Biochemist: An arginine stands out on one strand of this target, a positive charge beside a patch of leucines. The protein is a DUF6482 family member from Dongshaea marina, possibly just one domain of it, and the binder is a 90-residue helical miniprotein.

Target: MQLSQFLNWADHGGHPPCYLMRCAEGLGYALEVEVHHHIEPVIDKKGTPYRFDSLDQAEHFLKKHGIHKAELILSLPYDEMVGEAIQQGEGQQTIPLQF

Starting binder: SEKELAREITRAIKNFAKIPHKQSAKLLKETLKDIFKQAPPKEAIKVIKRVKKNLKKAIKKANKKAKKFYEEILEALDELLEKAKKKAAQ

In silico complex, binder last:
């Protein structure tokens, strides 16, 4: 979803279901949104995923647009779990945040 | 609620402890620092204490690898608890 579409949805009382993606190897948090039962990235005009350097930055941005909750997703790099029996989904956990 | 947040954090820690990995411990510690850095200090104290209580129970039934993982997270939570207590005293 384009950032402008996301903001238009949020600013008109839409309450977009927001997710903040944190990967073990990545820095910061990527903004994502649920649309039609799928989570997709929020992207800028150049197609770059919209990111925050901290949860504080993400929460202030979302609050500014009337959003007071998000699901924090913690994701492990799947390819580094060699030699152990790992079920799909155990490398990713969610923590609901309210702010 | 503070109870709900503590429950969800505990669940995430326990799920990662099933297949303990150096990067999962690092990821959790960094994320917990972010969650509690900007939280109101009195709320942070309550949530941290609840998570610590839950992990101490989980250690009693944990295998060697999971126990070591929980102990590493508990050490990080002790540091965060001390920081939150100092902020609450200001």
């Amino acid at each position: 979803m384009q950032l402008s579409q996301f903001l238009n949805w949020a600013d008109h009382g839409g309450h977009p279901p927001c997710y903040l993606m944190r990967c073990a190897e990545g820095l910061g948090y990527a903004l994502e949104v649920e649309v039609h039962h799928h989570i997709e990235p929020v992207i800028d005009k150049k197609g770059t995923p919209y990111r925050f350097d901290s949860l504080d930055q993400a929460e202030h941005f979302l609050k500014k647009h009337g959003i007071h909750k998000a699901e924090l997703i913690l994701s492990l790099p799947y390819d580094e779990m060699v030699g152990e029996a790992i079920q799909q989904g155990e490398g990713q956990q969610t923590i609901p945040l309210q702010f | 609620s503070e109870k709900e947040l503590a429950r969800e954090i505990t669940r995430a820690i326990k799920n990662f402890a099933k297949i303990p990995h150096k990067q999962s411990a690092k990821l959790l510690k960094e994320t917990l620092k972010d969650i509690f850095k900007q939280a109101p200090p009195k709320e942070a104290i309550k949530v941290i204490k609840r998570v610590k209580k839950n992990l101490k129970k989980a250690i009693k039934k944990a295998n060697k690898k999971a126990k070591k993982f929980y102990e590493e997270i508990l050490e990080a939570l002790d540091e965060l608890l001390e920081k939150a207590k100092k902020k609450a005293a200001q």

How does the binder sit?

Structural biologist: Its first helix runs along target residues Gln93 to Pro96. Its second crosses the target's Leu74 and that arginine, Arg22, toward Leu55 and Asp56. All the structures and outcomes here are computed predictions, judged at the interface, and none is measured. Each mutant is compared with the working design, the best binder so far.

Biochemist: What does I19N/D34E do?

Structural biologist: It ranks about the same, so the working design stands. In the loop between those helices, Asn19 gives up isoleucine's packing on target Met81, Ala85 and Glu90. Glu34 keeps aspartate's salt bridge to target Arg22 and its contacts with Tyr29 and Leu55, adding a hydrogen bond to the Leu55 backbone. Both changes may be minor, or they may cancel.

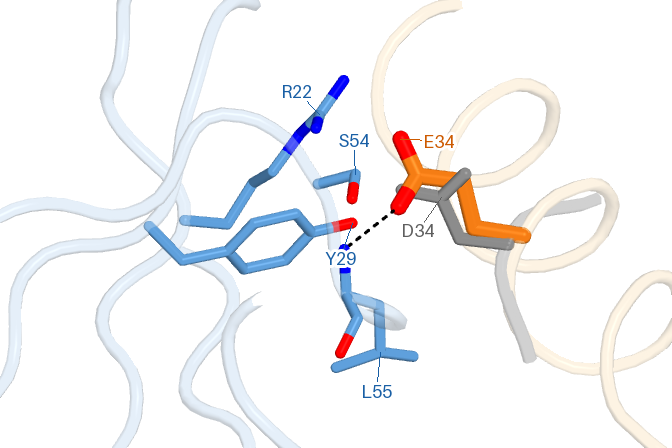
D34E near target Arg22, Tyr29 and Leu55, with the old side chain gray, the new one orange and target residues blue. Here and below, any dashes link polar atoms that lie close in one sampled model; the text follows the consensus of the predictions, so the two can differ.

Biochemist: And E8R/I35V?

Structural biologist: Predicted binding is far weaker, with no reliable placement of the binder. Glu8 originally rests on target Pro96, and Ile35 on target Leu72 and Leu97. The charge reversal or the shorter hydrophobic side chain could be responsible.

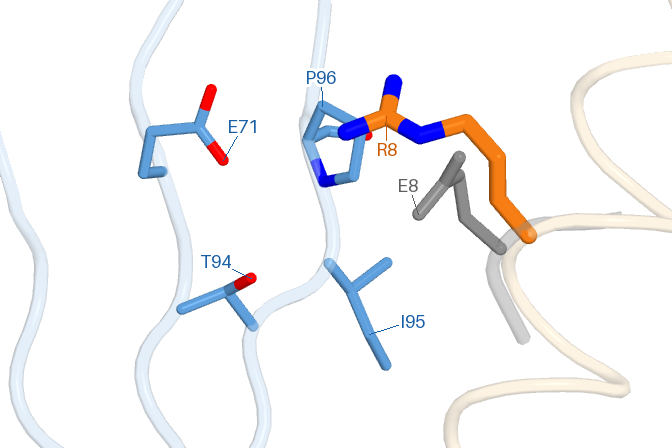
E8R overlaid on the earlier pose, near target Ile95 and Pro96.

Biochemist: How does A12L/Q23Y/K37E fare?

Structural biologist: It ranks far lower and finds no convincing docked position. Ala12 lies against target Gln93 and Ile95, where leucine may not fit. But tyrosine also replaces Gln23, which hydrogen-bonds to target Glu80, and Lys37 changes charge, though it has no stable target contact.

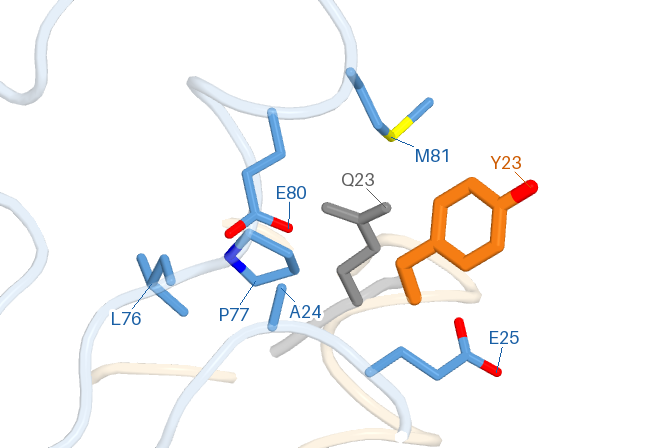
Q23Y near target Leu76, Glu80 and Met81.

Biochemist: What about L5H/A12K, both in the first helix?

Structural biologist: The pair is predicted to diminish binding sharply, leaving the binder's position uncertain. Leu5 only grazes target Ile95 and Pro96. Lysine puts a long, charged chain where Ala12 fits closely, so crowding is again plausible, although His5 could contribute.

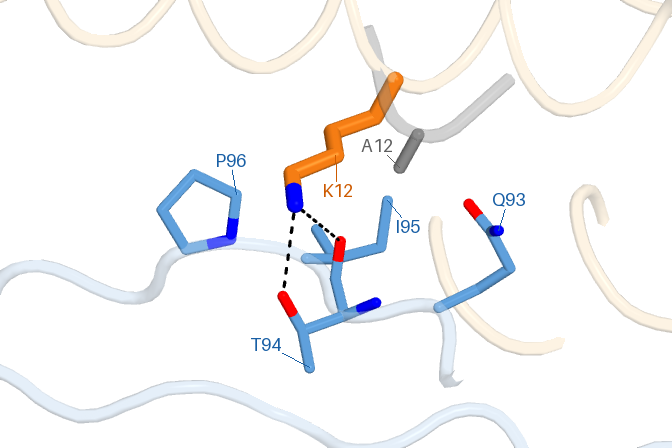
A12K beside target Gln93 and Ile95.

Biochemist: What happens with K18Q/I19F/L27K?

Structural biologist: It ranks much lower, with no dependable complex. Lys18 has no steady partner to lose, and Phe19 adds bulk to the loop. My suspect is Lys27, which replaces a leucine packed against target Arg22, Ala24 and Leu74, bringing positive charge next to an arginine.

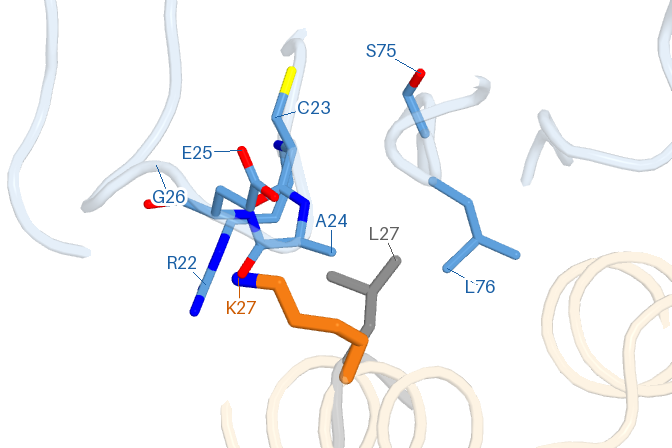
L27K overlaid on the earlier pose, near target Arg22 and Ala24.

Biochemist: And L27F/T31V/A62G?

Structural biologist: Predicted binding is stronger, and this becomes the working design. Phe27 keeps leucine's partners and spreads onto target Cys23, Ser75 and Leu76. Val31 packs on target Leu74 as threonine does, with a methyl replacing the hydroxyl. Position 62 is a loop site off the interface. Meanwhile, target Leu76 gains binder Ile19 and loses Ser24. Better nonpolar coverage probably explains the gain, though no mutation is isolated.

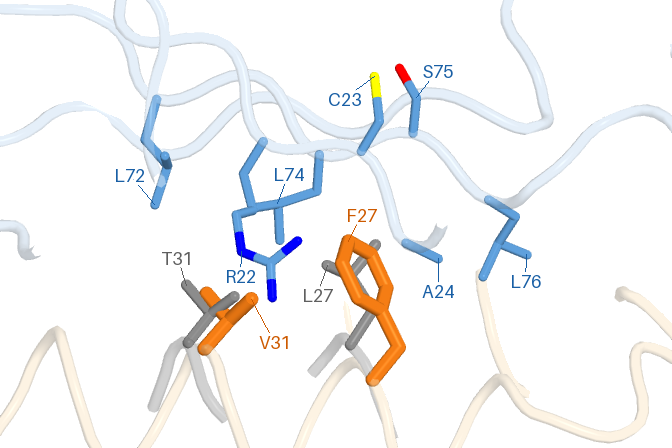
L27F and T31V with target Arg22, Cys23, Leu74 and Leu76.

Biochemist: Farther along the second helix, what does K37A/Q38I do?

Structural biologist: It ranks higher, and both mutations carry forward. Neither lysine nor alanine at 37 holds a target contact. Gln38 lies on target Leu55 and Asp56, and Ile38 keeps these while reaching Phe99. A branched hydrocarbon likely suits that leucine and phenylalanine better than an amide does.

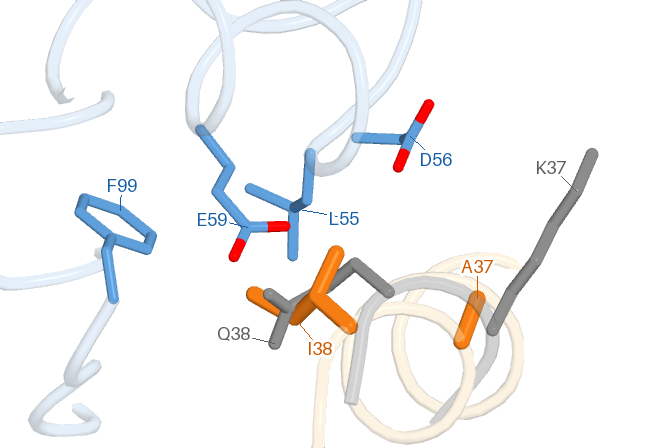
Q38I and K37A with target Leu55, Asp56 and Phe99.

Biochemist: How about E4I/D34K?

Structural biologist: Predicted binding is much weaker, and no trustworthy arrangement emerges. Glu4 rests on target Pro96. Asp34 hydrogen-bonds to target Tyr29 and packs on Leu55, near Arg22. Glutamate seems tolerated at 34, so I suspect the positive charge is unwelcome, but Ile4 may share the blame.

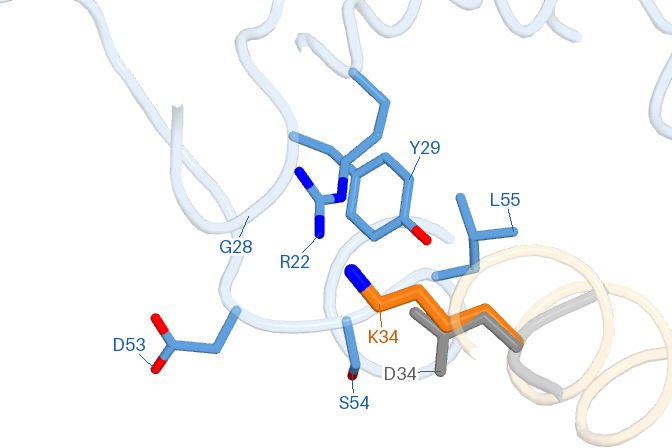
D34K overlaid on the earlier pose, near target Arg22, Tyr29 and Leu55.

Biochemist: What comes of A12N/I35P?

Structural biologist: That mutant ranks far lower, without a credible binding mode. Asparagine enlarges Ala12 where it meets target Gln93. Proline removes Ile35, which in the working design packs on target Leu72 and Ile95, and it can also distort a helix. Either could be enough.

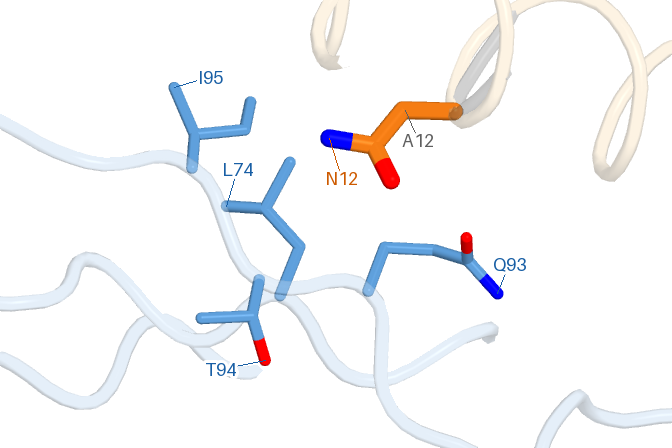
A12N overlaid on the earlier pose, near target Leu74, Gln93 and Ile95.

Biochemist: And E4R/H21M/E30P?

Structural biologist: Predicted binding is essentially unchanged, so the working design stays. Arg4 rests on target Pro96 as glutamate does. Met21 loses histidine's contact with target Pro77, which binder Phe27 picks up, and Ile19 leaves its current partner, target Ile86. Pro30 forfeits glutamate's salt bridge and merely brushes target Arg22 and Tyr29. That bridge appears dispensable, at least in this combination.

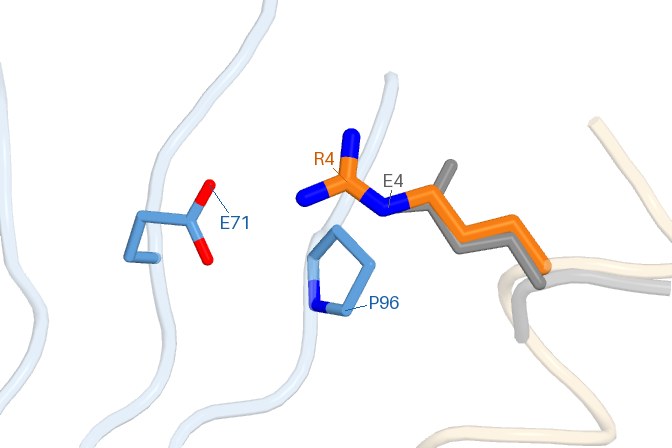
E4R near target Glu71 and Pro96.

Biochemist: What does L5V/I38T give?

Structural biologist: It ranks lower. Val5 skims target Ile95 and Pro96 much as leucine does. Thr38 abandons target Leu55, Asp56 and Phe99 for Glu59. Binder Asp34 gains contacts with target Ser54 and the Leu55 backbone, but Ile35 loses target Ile95 and Ile19 loses Ile86. With both glutamine and threonine in lower-ranking designs, position 38 seems to prefer a nonpolar side chain.

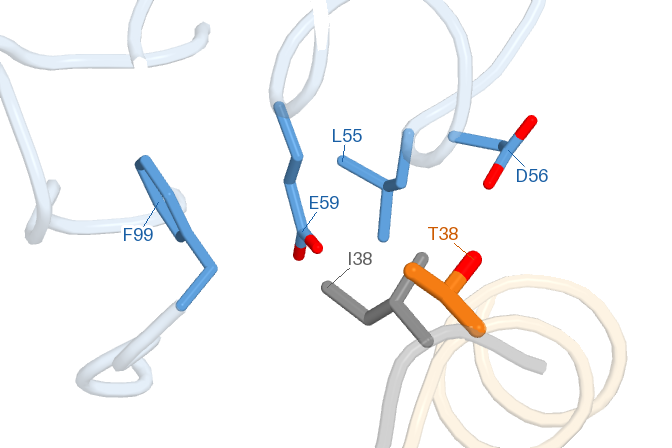
I38T with target Leu55, Asp56, Glu59 and Phe99.

Biochemist: How does I9Y/I19V/H21N compare?

Structural biologist: It is predicted to diminish binding greatly, and the docking becomes unreliable. Ile9 packs on target Ile95, while Ile19 and His21 touch target Ile86 and Pro77. Other mutants lose loop contacts without falling, which points tentatively to the bulky tyrosine at 9.

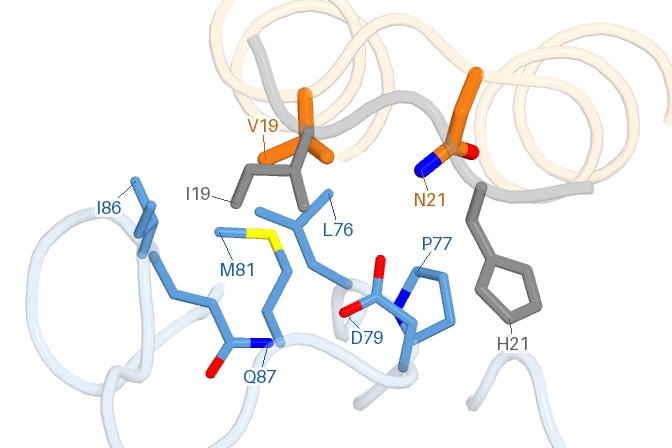
I19V and H21N overlaid on the earlier pose, near target Pro77 and Ile86.

Biochemist: What about F16M/K18L/P20H?

Structural biologist: It ranks level with the working design and is not adopted. Met16 keeps phenylalanine's contact with target Leu76 and also reaches Leu74, so a flexible hydrophobic chain seems an adequate substitute. Positions 18 and 20 have no lasting target contact before or after, and Ile19 lets go of target Ile86.

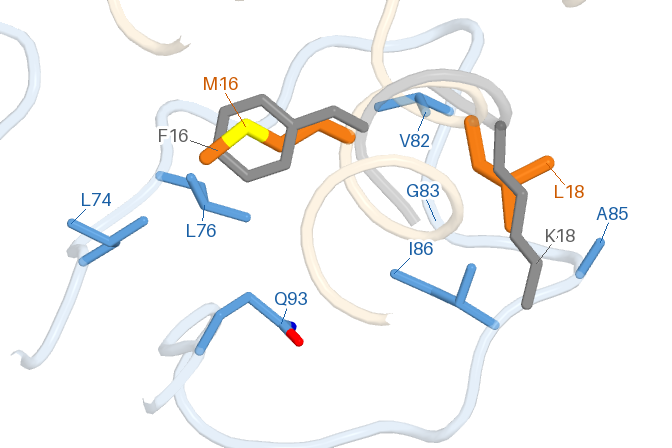
F16M and K18L with target Leu74, Leu76 and Ile86.

Biochemist: And R11A/F16D/I19L?

Structural biologist: Predicted binding is far weaker. Position 11 hardly reaches target Gln93 as either arginine or alanine, and Leu19 trades target Ile86 for a glancing touch on Leu76. Asp16 loses phenylalanine's packing on target Leu76 altogether. Given the methionine result, a short, charged group facing this greasy patch is the likeliest cause.

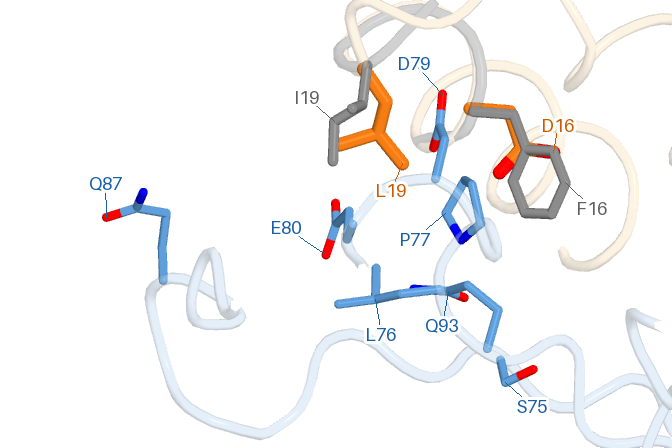
I19L and F16D with target Leu76, Pro77 and Gln93.

Biochemist: What does E8A/T10S/S24V do?

Structural biologist: It is predicted to boost binding and becomes the working design. Ala8 keeps glutamate's contact with target Pro96 and adds Ile95. Ser24 only grazes target Pro77, whereas Val24 packs on Leu76. Position 10 stays off the interface. Binder Phe16 and Phe27 pick up target Gln93 and Leu76, respectively, while Ile19 leaves Ile86. A small residue at 8 and a nonpolar one at 24 may both improve the fit, but their effects can't be separated.

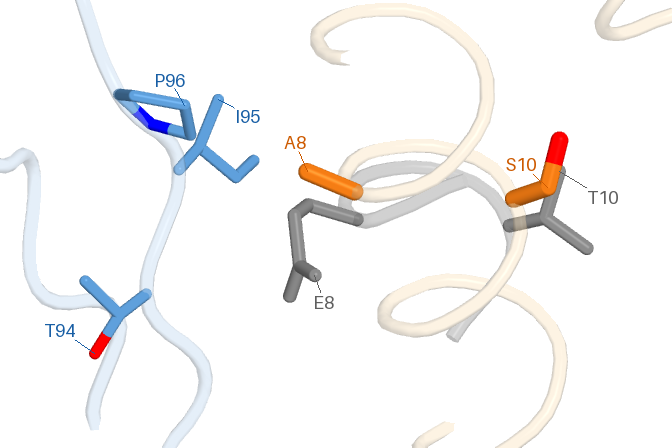
E8A and T10S near target Thr94, Ile95 and Pro96.

Biochemist: What about I59K/E79K, in the third and fourth helices?

Structural biologist: The ranking barely moves, and neither mutation is kept. Neither position contacts the target, before or after. Binder Glu4 and Ile19 lose target Pro96 and Leu76, and Lys18 loses a salt bridge to target Glu90, apparently at little cost.

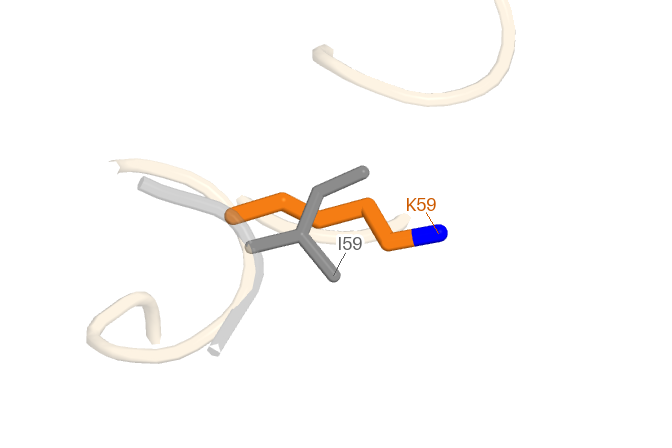
I59K, with no target residue close enough to be drawn.

Biochemist: And K3R/Q23E/K49R?

Structural biologist: It ranks far lower, and the binder shifts on the target. Positions 3 and 49 remain out of contact. Gln23 has no stable partner in the working design, and Glu23 just brushes target Ala24. The first helix loses contacts from Glu4 to target Pro96 and from Ala8 and Ile9 to target Ile95, while Val24 gains target Pro77, Glu80 and Met81. Repulsion between Glu23 and the target's nearby Glu25 and Glu80 might drive this, but the contacts don't establish it.

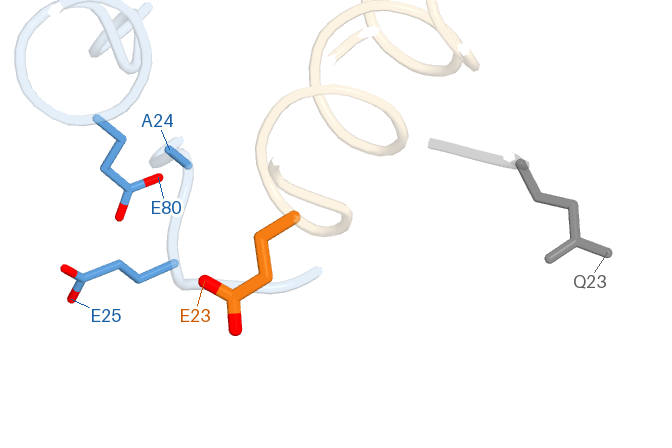
Q23E near target Ala24, Glu25 and Glu80, with the old binder overlaid on the new pose.

Biochemist: Which design comes out on top?

Structural biologist: The working design carrying E8A/T10S/S24V/L27F/T31V/K37A/Q38I/A62G. It ranks far higher than the starting binder, and its interface is predicted with confidence.

Final binder: SEKELARAISRAIKNFAKIPHKQVAKFLKEVLKDIFAIAPPKEAIKVIKRVKKNLKKAIKKGNKKAKKFYEEILEALDELLEKAKKKAAQ

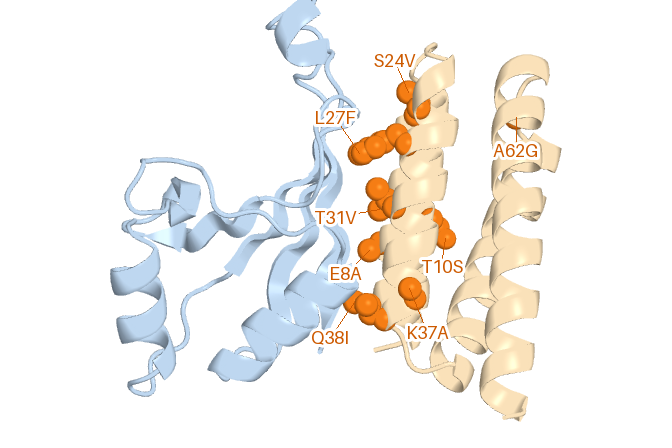
The whole final complex, with the target pale blue, the binder pale orange and side chains that differ from the start as orange spheres.

Biochemist: So what does this target want from a binder?

Structural biologist: The predictions favor broad nonpolar coverage around target Leu74 and Leu76: phenylalanine at binder position 27, phenylalanine or methionine at 16, and valines at 24 and 31. They also favor isoleucine at 35, against target Leu72 and Ile95, and at 38, against target Leu55 and Phe99.

Along the target's Gln93 to Pro96, the favored arrangement has alanines at binder positions 8 and 12 flanking Ile9, with Asn15 hydrogen-bonding to target Gln93 and Arg11 to the Thr94 backbone. An acidic residue suits position 34, by target Tyr29, while the salt bridges from positions 18 and 30 look less important.

The predictions argue against enlarging 9 or 12, putting arginine at 8, shortening or kinking 35, making 38 polar, and placing acid at 16 or 23 or lysine at 27 or 34. Each of those warnings is an inference, because every mutation comes in combination with others.